Scientist: The surface this nanobody covers on its target, a bacterial 2-aminomuconate deaminase, combines a short helix, part of a strand and several loops. Residues are numbered sequentially along each chain.

The target is: MSRRLISSGSPFEKVAGYSRAVVDGDFCFVAGTTGYDPVTKVLPEDVAEQTRNCFKVIASALKDGGFEMADLVRATYYVTDANDFDAVFKVCGETLGDIRPAATILAVSALYKPEMKVEIEVTARRRTA

The starting binder is: QVQLVESGGGLVQAGGSLRLSCAASGFTVSDYINWWYRQAPGKEREWVAAIMGRRGTTWYADSVKGRFTISRDNAKNTVYLQMNSLKPEDTAVYYCNVQEVVMHEIIEDYWGQGTQVTVSA

Predicted starting complex, target first:
Amino acid sequence: MSRRLISSGSPFEKVAGYSRAVVDGDFCFVAGTTGYDPVTKVLPEDVAEQTRNCFKVIASALKDGGFEMADLVRATYYVTDANDFDAVFKVCGETLGDIRPAATILAVSALYKPEMKVEIEVTARRRTA
Amino acid sequence: QVQLVESGGGLVQAGGSLRLSCAASGFTVSDYINWWYRQAPGKEREWVAAIMGRRGTTWYADSVKGRFTISRDNAKNTVYLQMNSLKPEDTAVYYCNVQEVVMHEIIEDYWGQGTQVTVSA
């Protein structure tokens, strides 16, 4: 009853065994999100712009689950180049500065495609009034 | 210009075999997820097989596992569907489809015109 799968509509979700997001009780778990522009579908070269796109897409997935960005309690940032941490942090401050989820940032050897410089996964919890 | 051209459909008796081809131009098939879908009259279009990535990892719908084989010839930029042990319920228009899927979104989506497969009892 309380668990709901949020789908992007892609058949790859079933093939690879994942959901865009999962709502379970008071929580929303959003799958890792990369930096494609949600309107143009273009992946920008700049890691800061990729990070902004991640948050745009995450906000949309949260809304589909009945949550909002202010509900974020956890964020994990996977970055392919540690020299990009500061650019990612700057966008995080601009976007999450009043929300301040518990966060982790780390460098990884690769993401799904070599052009992807950042991937973000987040968890939201329904706030009490 | 992106183009997908299916061939190889036709009429076959139950238990028989067909091989479908999807010749692609305007892009490199190994850079994308390549799908075969089918649509029977009055039914929704459904995927039956997929091949992805430089390694050519494959997936199959349960209804065709062990009977259908998707493959790819990168030199010819062509994707194939070998259909063995065909059943009347396999009767459908078969479409090849090319997608670029970033984990949460389809960002490119191209379809061929379809090729009819009819399996008689």

Colleague: The structures and binding outcomes here all come from computation, not measurement. Binder Ile33, Trp35, Trp47, Met52 and Trp59 cover the target helix bearing Pro11, Phe12 and Val15, while CDR3 reaches the neighbouring loops.

Scientist: Take the start as the reference. Binder Glu105 forms a salt bridge with target Lys41. Is p.Glu105Leu likely to strengthen binding?

Colleague: Yes, likely, so it becomes the reference. Leucine packs against target Lys41, and binder Ile106 gains a backbone hydrogen bond to that lysine. Together these may outweigh the charge pair.

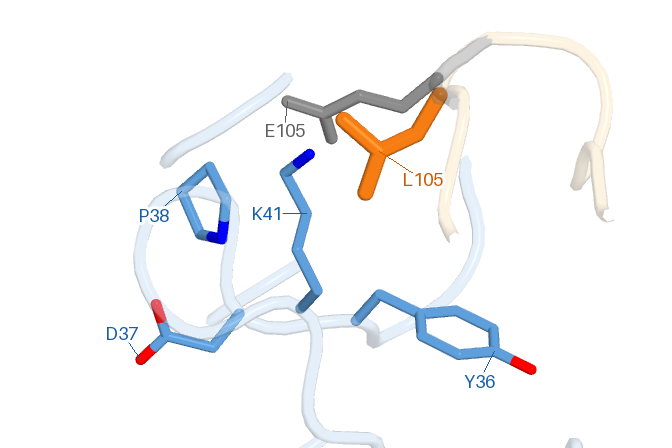
The edit p.Glu105Leu near target Tyr36, Pro38 and Lys41, with the old side chain gray, the new one orange and target residues blue. Throughout, dashed lines are the polar contacts of just the one model drawn; the text goes by what most predictions agree on, which may be fewer bonds.

Scientist: Binder Val102 rests on target Tyr36, Lys113 and Met116, and binder His104 on target Arg20, Thr33 and Thr34. With p.Val102Ser and p.His104Thr, is binding tightened or loosened?

Colleague: Tightened, by the look of the prediction, and both carry forward. Serine only grazes the target, but threonine packs on target Arg20 and Ala31, hydrogen-bonds to Thr33 and makes a backbone hydrogen bond to Arg20. Smaller side chains may seat the loop better, though neither edit is isolated.

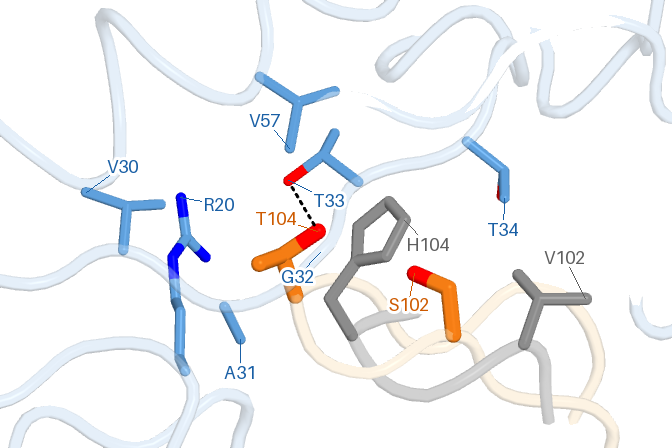
The edits p.His104Thr and p.Val102Ser near target Arg20, Ala31 and Thr33.

Scientist: Binder Asp31 just brushes target Lys113. If p.Asp31Glu, p.Ser102His and p.Thr104Asn were made, also replacing that serine and threonine, would binding suffer?

Colleague: Yes, it is predicted to, so the reference stays. Glutamate remains peripheral and histidine reaches target Tyr36, but asparagine lacks threonine's hydrogen bonds, a plausible cost.

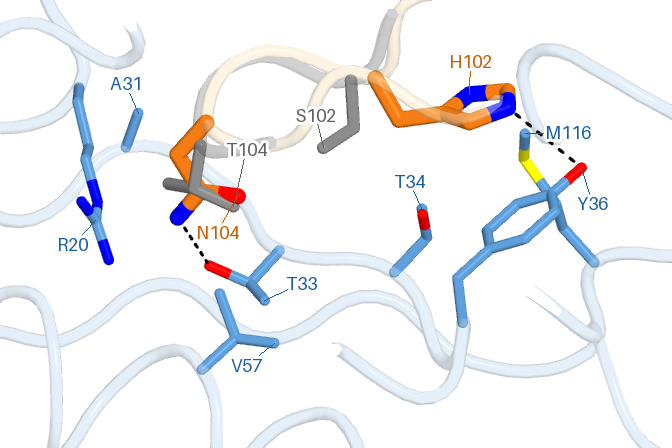
The edits p.Thr104Asn and p.Ser102His near target Arg20, Thr33 and Tyr36.

Scientist: Binder Glu100 hydrogen-bonds to target Tyr36 and pairs with target Lys113, while binder Arg54 and Glu108 make no lasting contact. Are p.Arg54Ser, p.Glu100Asp and p.Glu108Asp likely to strengthen binding?

Colleague: Yes, likely, and this variant becomes the reference. Aspartate at 100 keeps only the salt bridge, and the other positions still make no lasting contact. The contacts don't explain the gain.

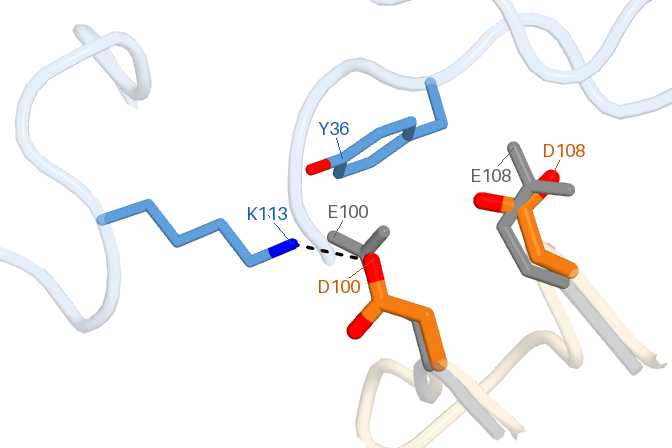
The edits p.Glu100Asp and p.Glu108Asp, with target Tyr36 and Lys113.

Scientist: Binder Leu105 now lies on target Pro38, and binder Ile106 on target Gly9 and Ser10, with its bond to Lys41. With p.Thr104Glu, p.Leu105Phe and p.Ile106Asn, is binding tightened or loosened?

Colleague: Greatly loosened, in the model, so none is kept. Glutamate hydrogen-bonds to target Thr34 and phenylalanine packs broadly, but asparagine loses hold of the target. The new contacts apparently cannot replace those of binder Thr104 and Ile106.

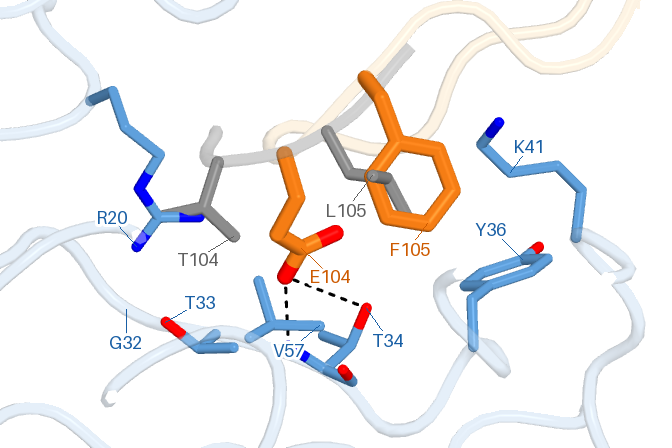
The edits p.Thr104Glu and p.Leu105Phe near target Thr34, Tyr36 and Lys41.

Scientist: Binder Val101 lightly touches target Ser10, Phe12 and Tyr18. If p.Val101Asn were made, would binding suffer?

Colleague: Yes, predicted binding suffers badly, so valine stays. Asparagine does hydrogen-bond to target Tyr18, but that may not repay stripping water from an amide. Branched valine may also shape the loop.

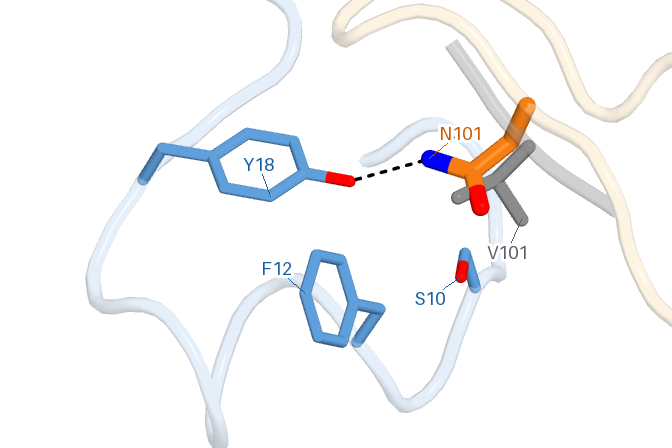
The edit p.Val101Asn near target Ser10, Phe12 and Tyr18.

Scientist: Binder Ile33 sits against target Phe12, and binder Leu105 against target Pro38. Are p.Ile33Phe and p.Leu105Arg likely to strengthen binding?

Colleague: No, they probably weaken it greatly, and both are dropped. The binder cannot be placed reliably, so crowding at target Phe12 or repulsion from target Lys41 is only a guess.

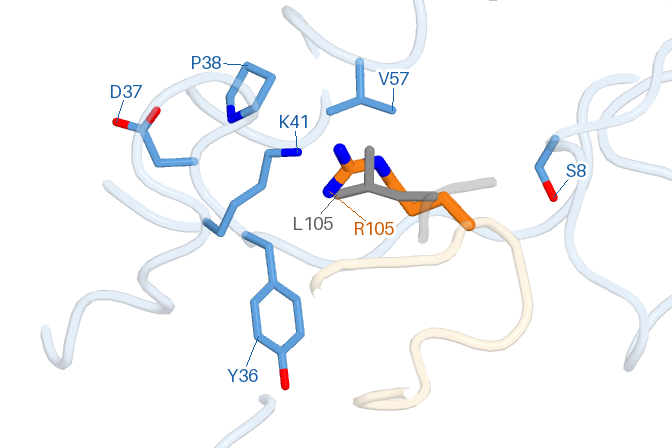
The edit p.Leu105Arg, with target Tyr36, Pro38 and Lys41.

Scientist: Binder Met103 packs on target Tyr18 and Ala31, between the lightly touching Val101 and the hydrogen-bonded Thr104 of the binder. With p.Val101Gln, p.Met103Phe and p.Thr104His, is binding tightened or loosened?

Colleague: Loosened, going by the prediction, so the reference holds. Glutamine makes little contact, phenylalanine meets target Phe12, Tyr18 and Tyr112, and histidine bonds to the backbone of target Gly32. But contacts with target Gly9, Ser10 and Pro38 are lost, suggesting the extra bulk shifts the loop.

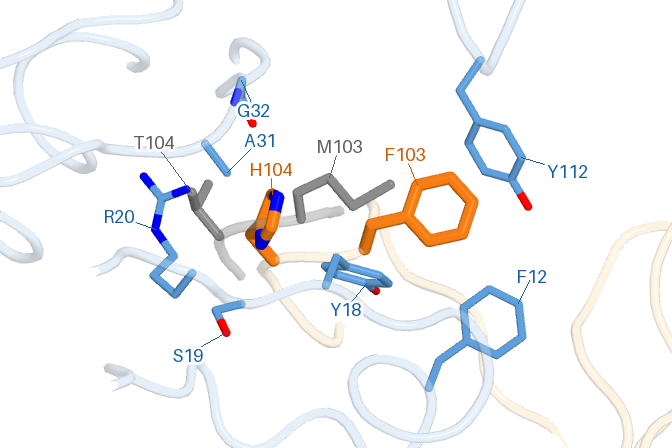
The edits p.Thr104His and p.Met103Phe near target Phe12, Tyr18 and Gly32.

Scientist: Binder Ile107 leans on target Tyr36. If p.Ile107Leu were made, would binding suffer?

Colleague: Yes, it is expected to, so isoleucine remains. Leucine keeps target Tyr36 and adds Lys41, so the contacts don't explain the loss. Isoleucine's branching near the backbone may steady the loop.

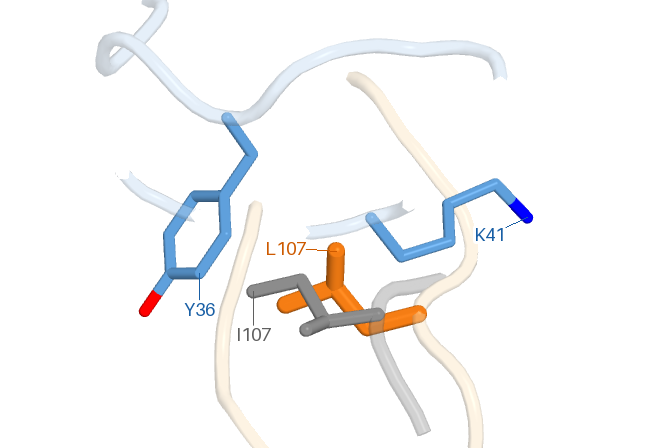
The edit p.Ile107Leu near target Tyr36 and Lys41.

Scientist: Binder Met52 packs on target Phe12 and Tyr112, and binder Asp100 pairs with target Lys113. Are p.Met52Tyr and p.Asp100Tyr likely to strengthen binding?

Colleague: Yes, likely, making this the new reference. Binder Tyr52 packs on target Phe12 and hydrogen-bonds to Tyr112. Binder Tyr100 packs on target Tyr36 and Lys113 and hydrogen-bonds to Tyr36. A ring with a hydroxyl seems to suit these partly polar sites, though the credit cannot be divided.

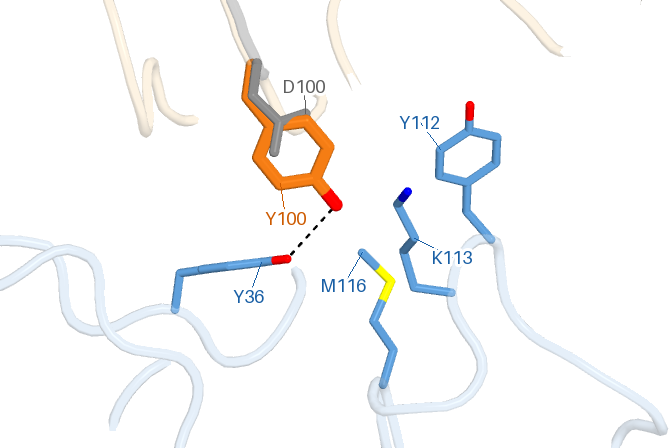
The edit p.Asp100Tyr near target Tyr36, Tyr112 and Lys113.

Scientist: Binder Tyr100 and Ile107 both contact target Tyr36. With p.Tyr100Met and p.Ile107Gly, is binding tightened or loosened?

Colleague: Much loosened, as modelled, and neither is kept. Methionine finds no stable partner, glycine only skims target Lys41, and binder Thr104 loses target Arg20. Lost packing and a floppier loop could both contribute.

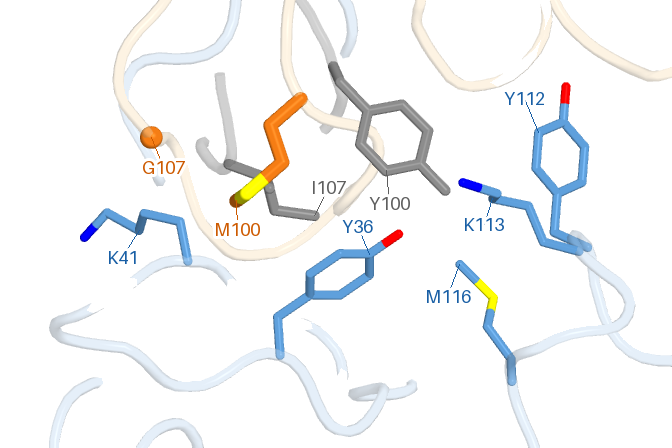
The edits p.Tyr100Met and p.Ile107Gly near target Tyr36, Lys41 and Lys113.

Scientist: Binder Tyr100 also lies along target Lys113, and binder Leu105 on target Pro38. If p.Tyr100Glu and p.Leu105Glu restored the starting glutamates, would binding suffer?

Colleague: Yes, according to the prediction, so the reference stands. Salt bridges form with target Lys113, Arg20 and Lys41, but binder Tyr52 and Ile106 lose their hydrogen bonds. Charge pairs here may barely repay the water they shed.

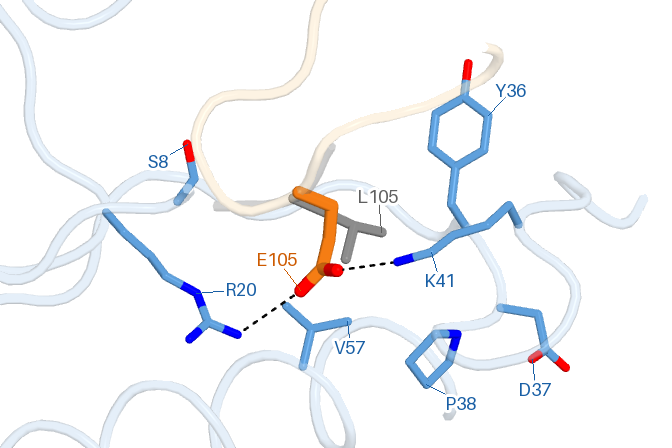
The edit p.Leu105Glu near target Arg20, Lys41 and Val57.

Scientist: Binder Gln99 hydrogen-bonds to target Ser10, and binder Thr104 to target Arg20 and Thr33. Are p.Gln99Met and p.Thr104Tyr likely to strengthen binding?

Colleague: No, they probably weaken it sharply, and are set aside. Methionine trades the hydrogen bond for packing on target Pro11, while tyrosine reaches target Thr34 and Val57. Contacts with target Gly9 and Pro38 vanish, perhaps because the ring displaces the loop.

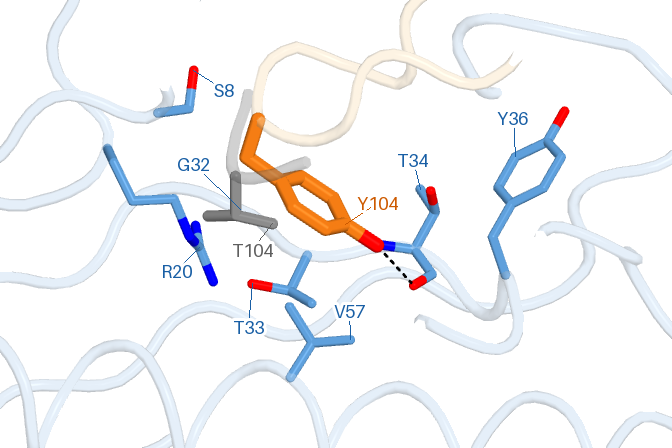
The edit p.Thr104Tyr near target Arg20, Thr34 and Val57.

Scientist: Binder Thr104 also packs on target Arg20 and Ala31, and binder Ile107 on target Tyr36. With p.Thr104Ser and p.Ile107Pro, is binding tightened or loosened?

Colleague: Considerably loosened, by the look of the model, so the reference is unchanged. Serine keeps the backbone bond to target Arg20 but loses Ala31 and the Thr33 bond. Proline lands on target Ser10, which binder Gln99 and Ile106 release. The missing methyl or a kinked backbone could be responsible.

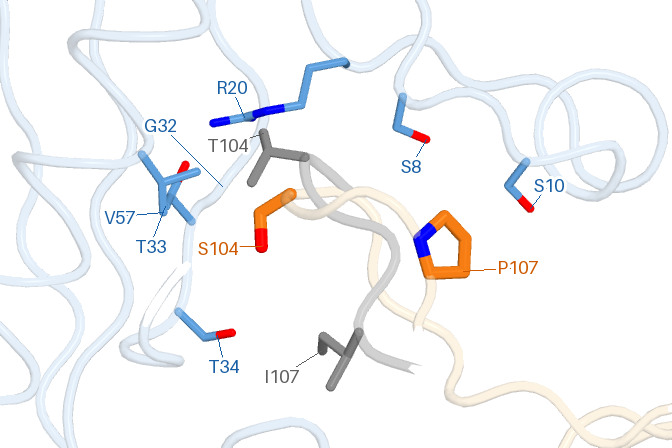
The edits p.Thr104Ser and p.Ile107Pro near target Ser10, Arg20 and Thr33.

Scientist: Binder Tyr52 spans target Phe12 and Tyr112, while binder Ser102 grazes target Tyr18 and Thr34. If p.Tyr52Asn and p.Ser102Val were made, would binding suffer?

Colleague: Yes, heavily in the prediction, so both are rejected. Asparagine still bonds to target Tyr112 but leaves Phe12. Valine meets target Tyr36, while binder Thr104 loses its hydrogen bonds. Either loss might matter.

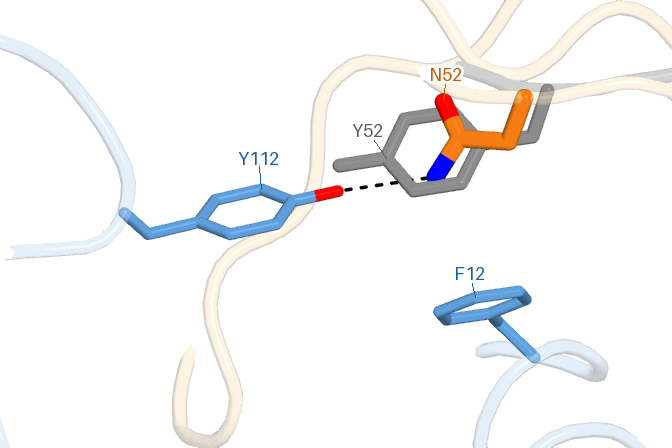
The edit p.Tyr52Asn near target Phe12 and Tyr112.

Scientist: Binder Trp35 covers target Pro11, Phe12 and Val15, and binder Tyr52 bonds to target Tyr112. Are p.Trp35Tyr and p.Tyr52Phe likely to strengthen binding?

Colleague: No, they probably weaken it a great deal, and neither carries forward. Tyrosine at 35 reaches only target Pro11, and phenylalanine keeps its packing but cannot make the hydrogen bond. Thinner cover over the hydrophobic helix is a likely contributor.

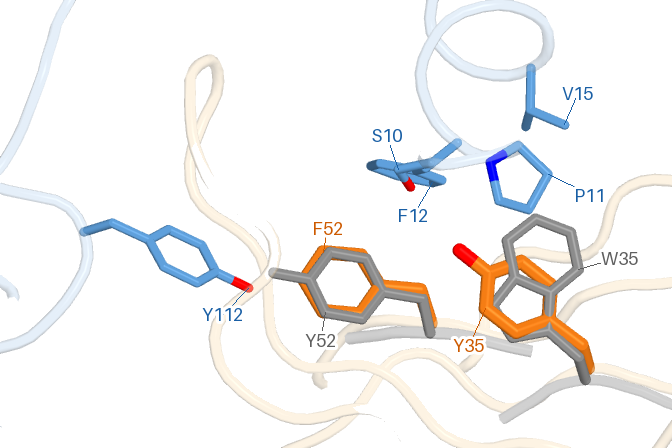
The edits p.Trp35Tyr and p.Tyr52Phe near target Pro11, Phe12, Val15 and Tyr112.

Scientist: Binder Tyr52 and Thr104 offer hydroxyls to target Tyr112 and Thr33, respectively. With p.Tyr52His and p.Thr104Val, is binding tightened or loosened?

Colleague: Strongly loosened, by prediction, so the reference stays. No dependable arrangement of the complex emerges. Valine mimics threonine's shape without its hydroxyl, but the blame cannot be assigned.

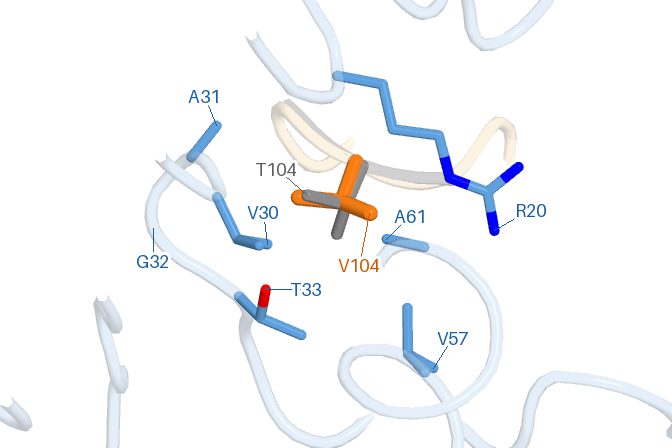
The edit p.Thr104Val, with target Arg20, Ala31 and Thr33.

Scientist: Which design is best overall?

Colleague: The one carrying p.Met52Tyr, p.Arg54Ser, p.Glu100Tyr, p.Val102Ser, p.His104Thr, p.Glu105Leu and p.Glu108Asp. It is predicted to bind far better than the start, with a confidently modelled interface.

Its sequence is: QVQLVESGGGLVQAGGSLRLSCAASGFTVSDYINWWYRQAPGKEREWVAAIYGSRGTTWYADSVKGRFTISRDNAKNTVYLQMNSLKPEDTAVYYCNVQYVSMTLIIDDYWGQGTQVTVSA

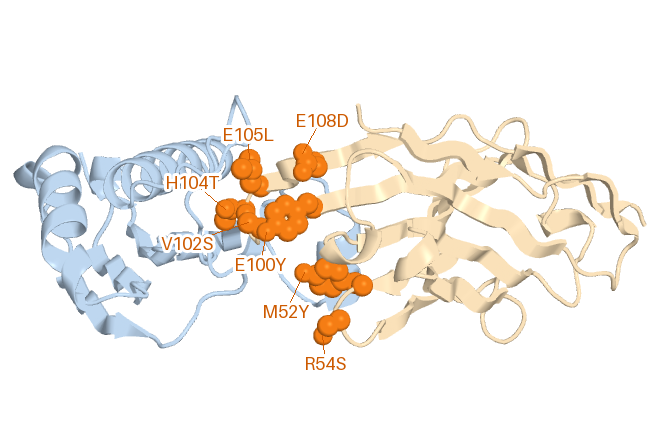
The whole final complex, with the target pale blue, the binder pale orange and side chains that differ from the start as orange spheres.

Scientist: What does this target want from a binder?

Colleague: The predictions favor broad hydrophobic cover over its helix, from binder Ile33 and the tryptophans at 35, 47 and 59. They favor tyrosines at 52 and 100, which both pack and hydrogen-bond around target Phe12, Tyr112, Tyr36 and Lys113.

In the binder's CDR3, they favor Gln99 bonding to target Ser10, a small serine at 102, and threonine at 104 against target Arg20, Ala31 and Thr33. Around these belong nonpolar Val101, Met103, Leu105, Ile106 and Ile107. Many of these preferences rest on combined edits, so they are tentative.

The predictions argue against an amide at 101, charge at 105, and replacing Thr104 or Ile107, even with close relatives. An added salt bridge or hydrogen bond does not reliably signal a gain on this surface.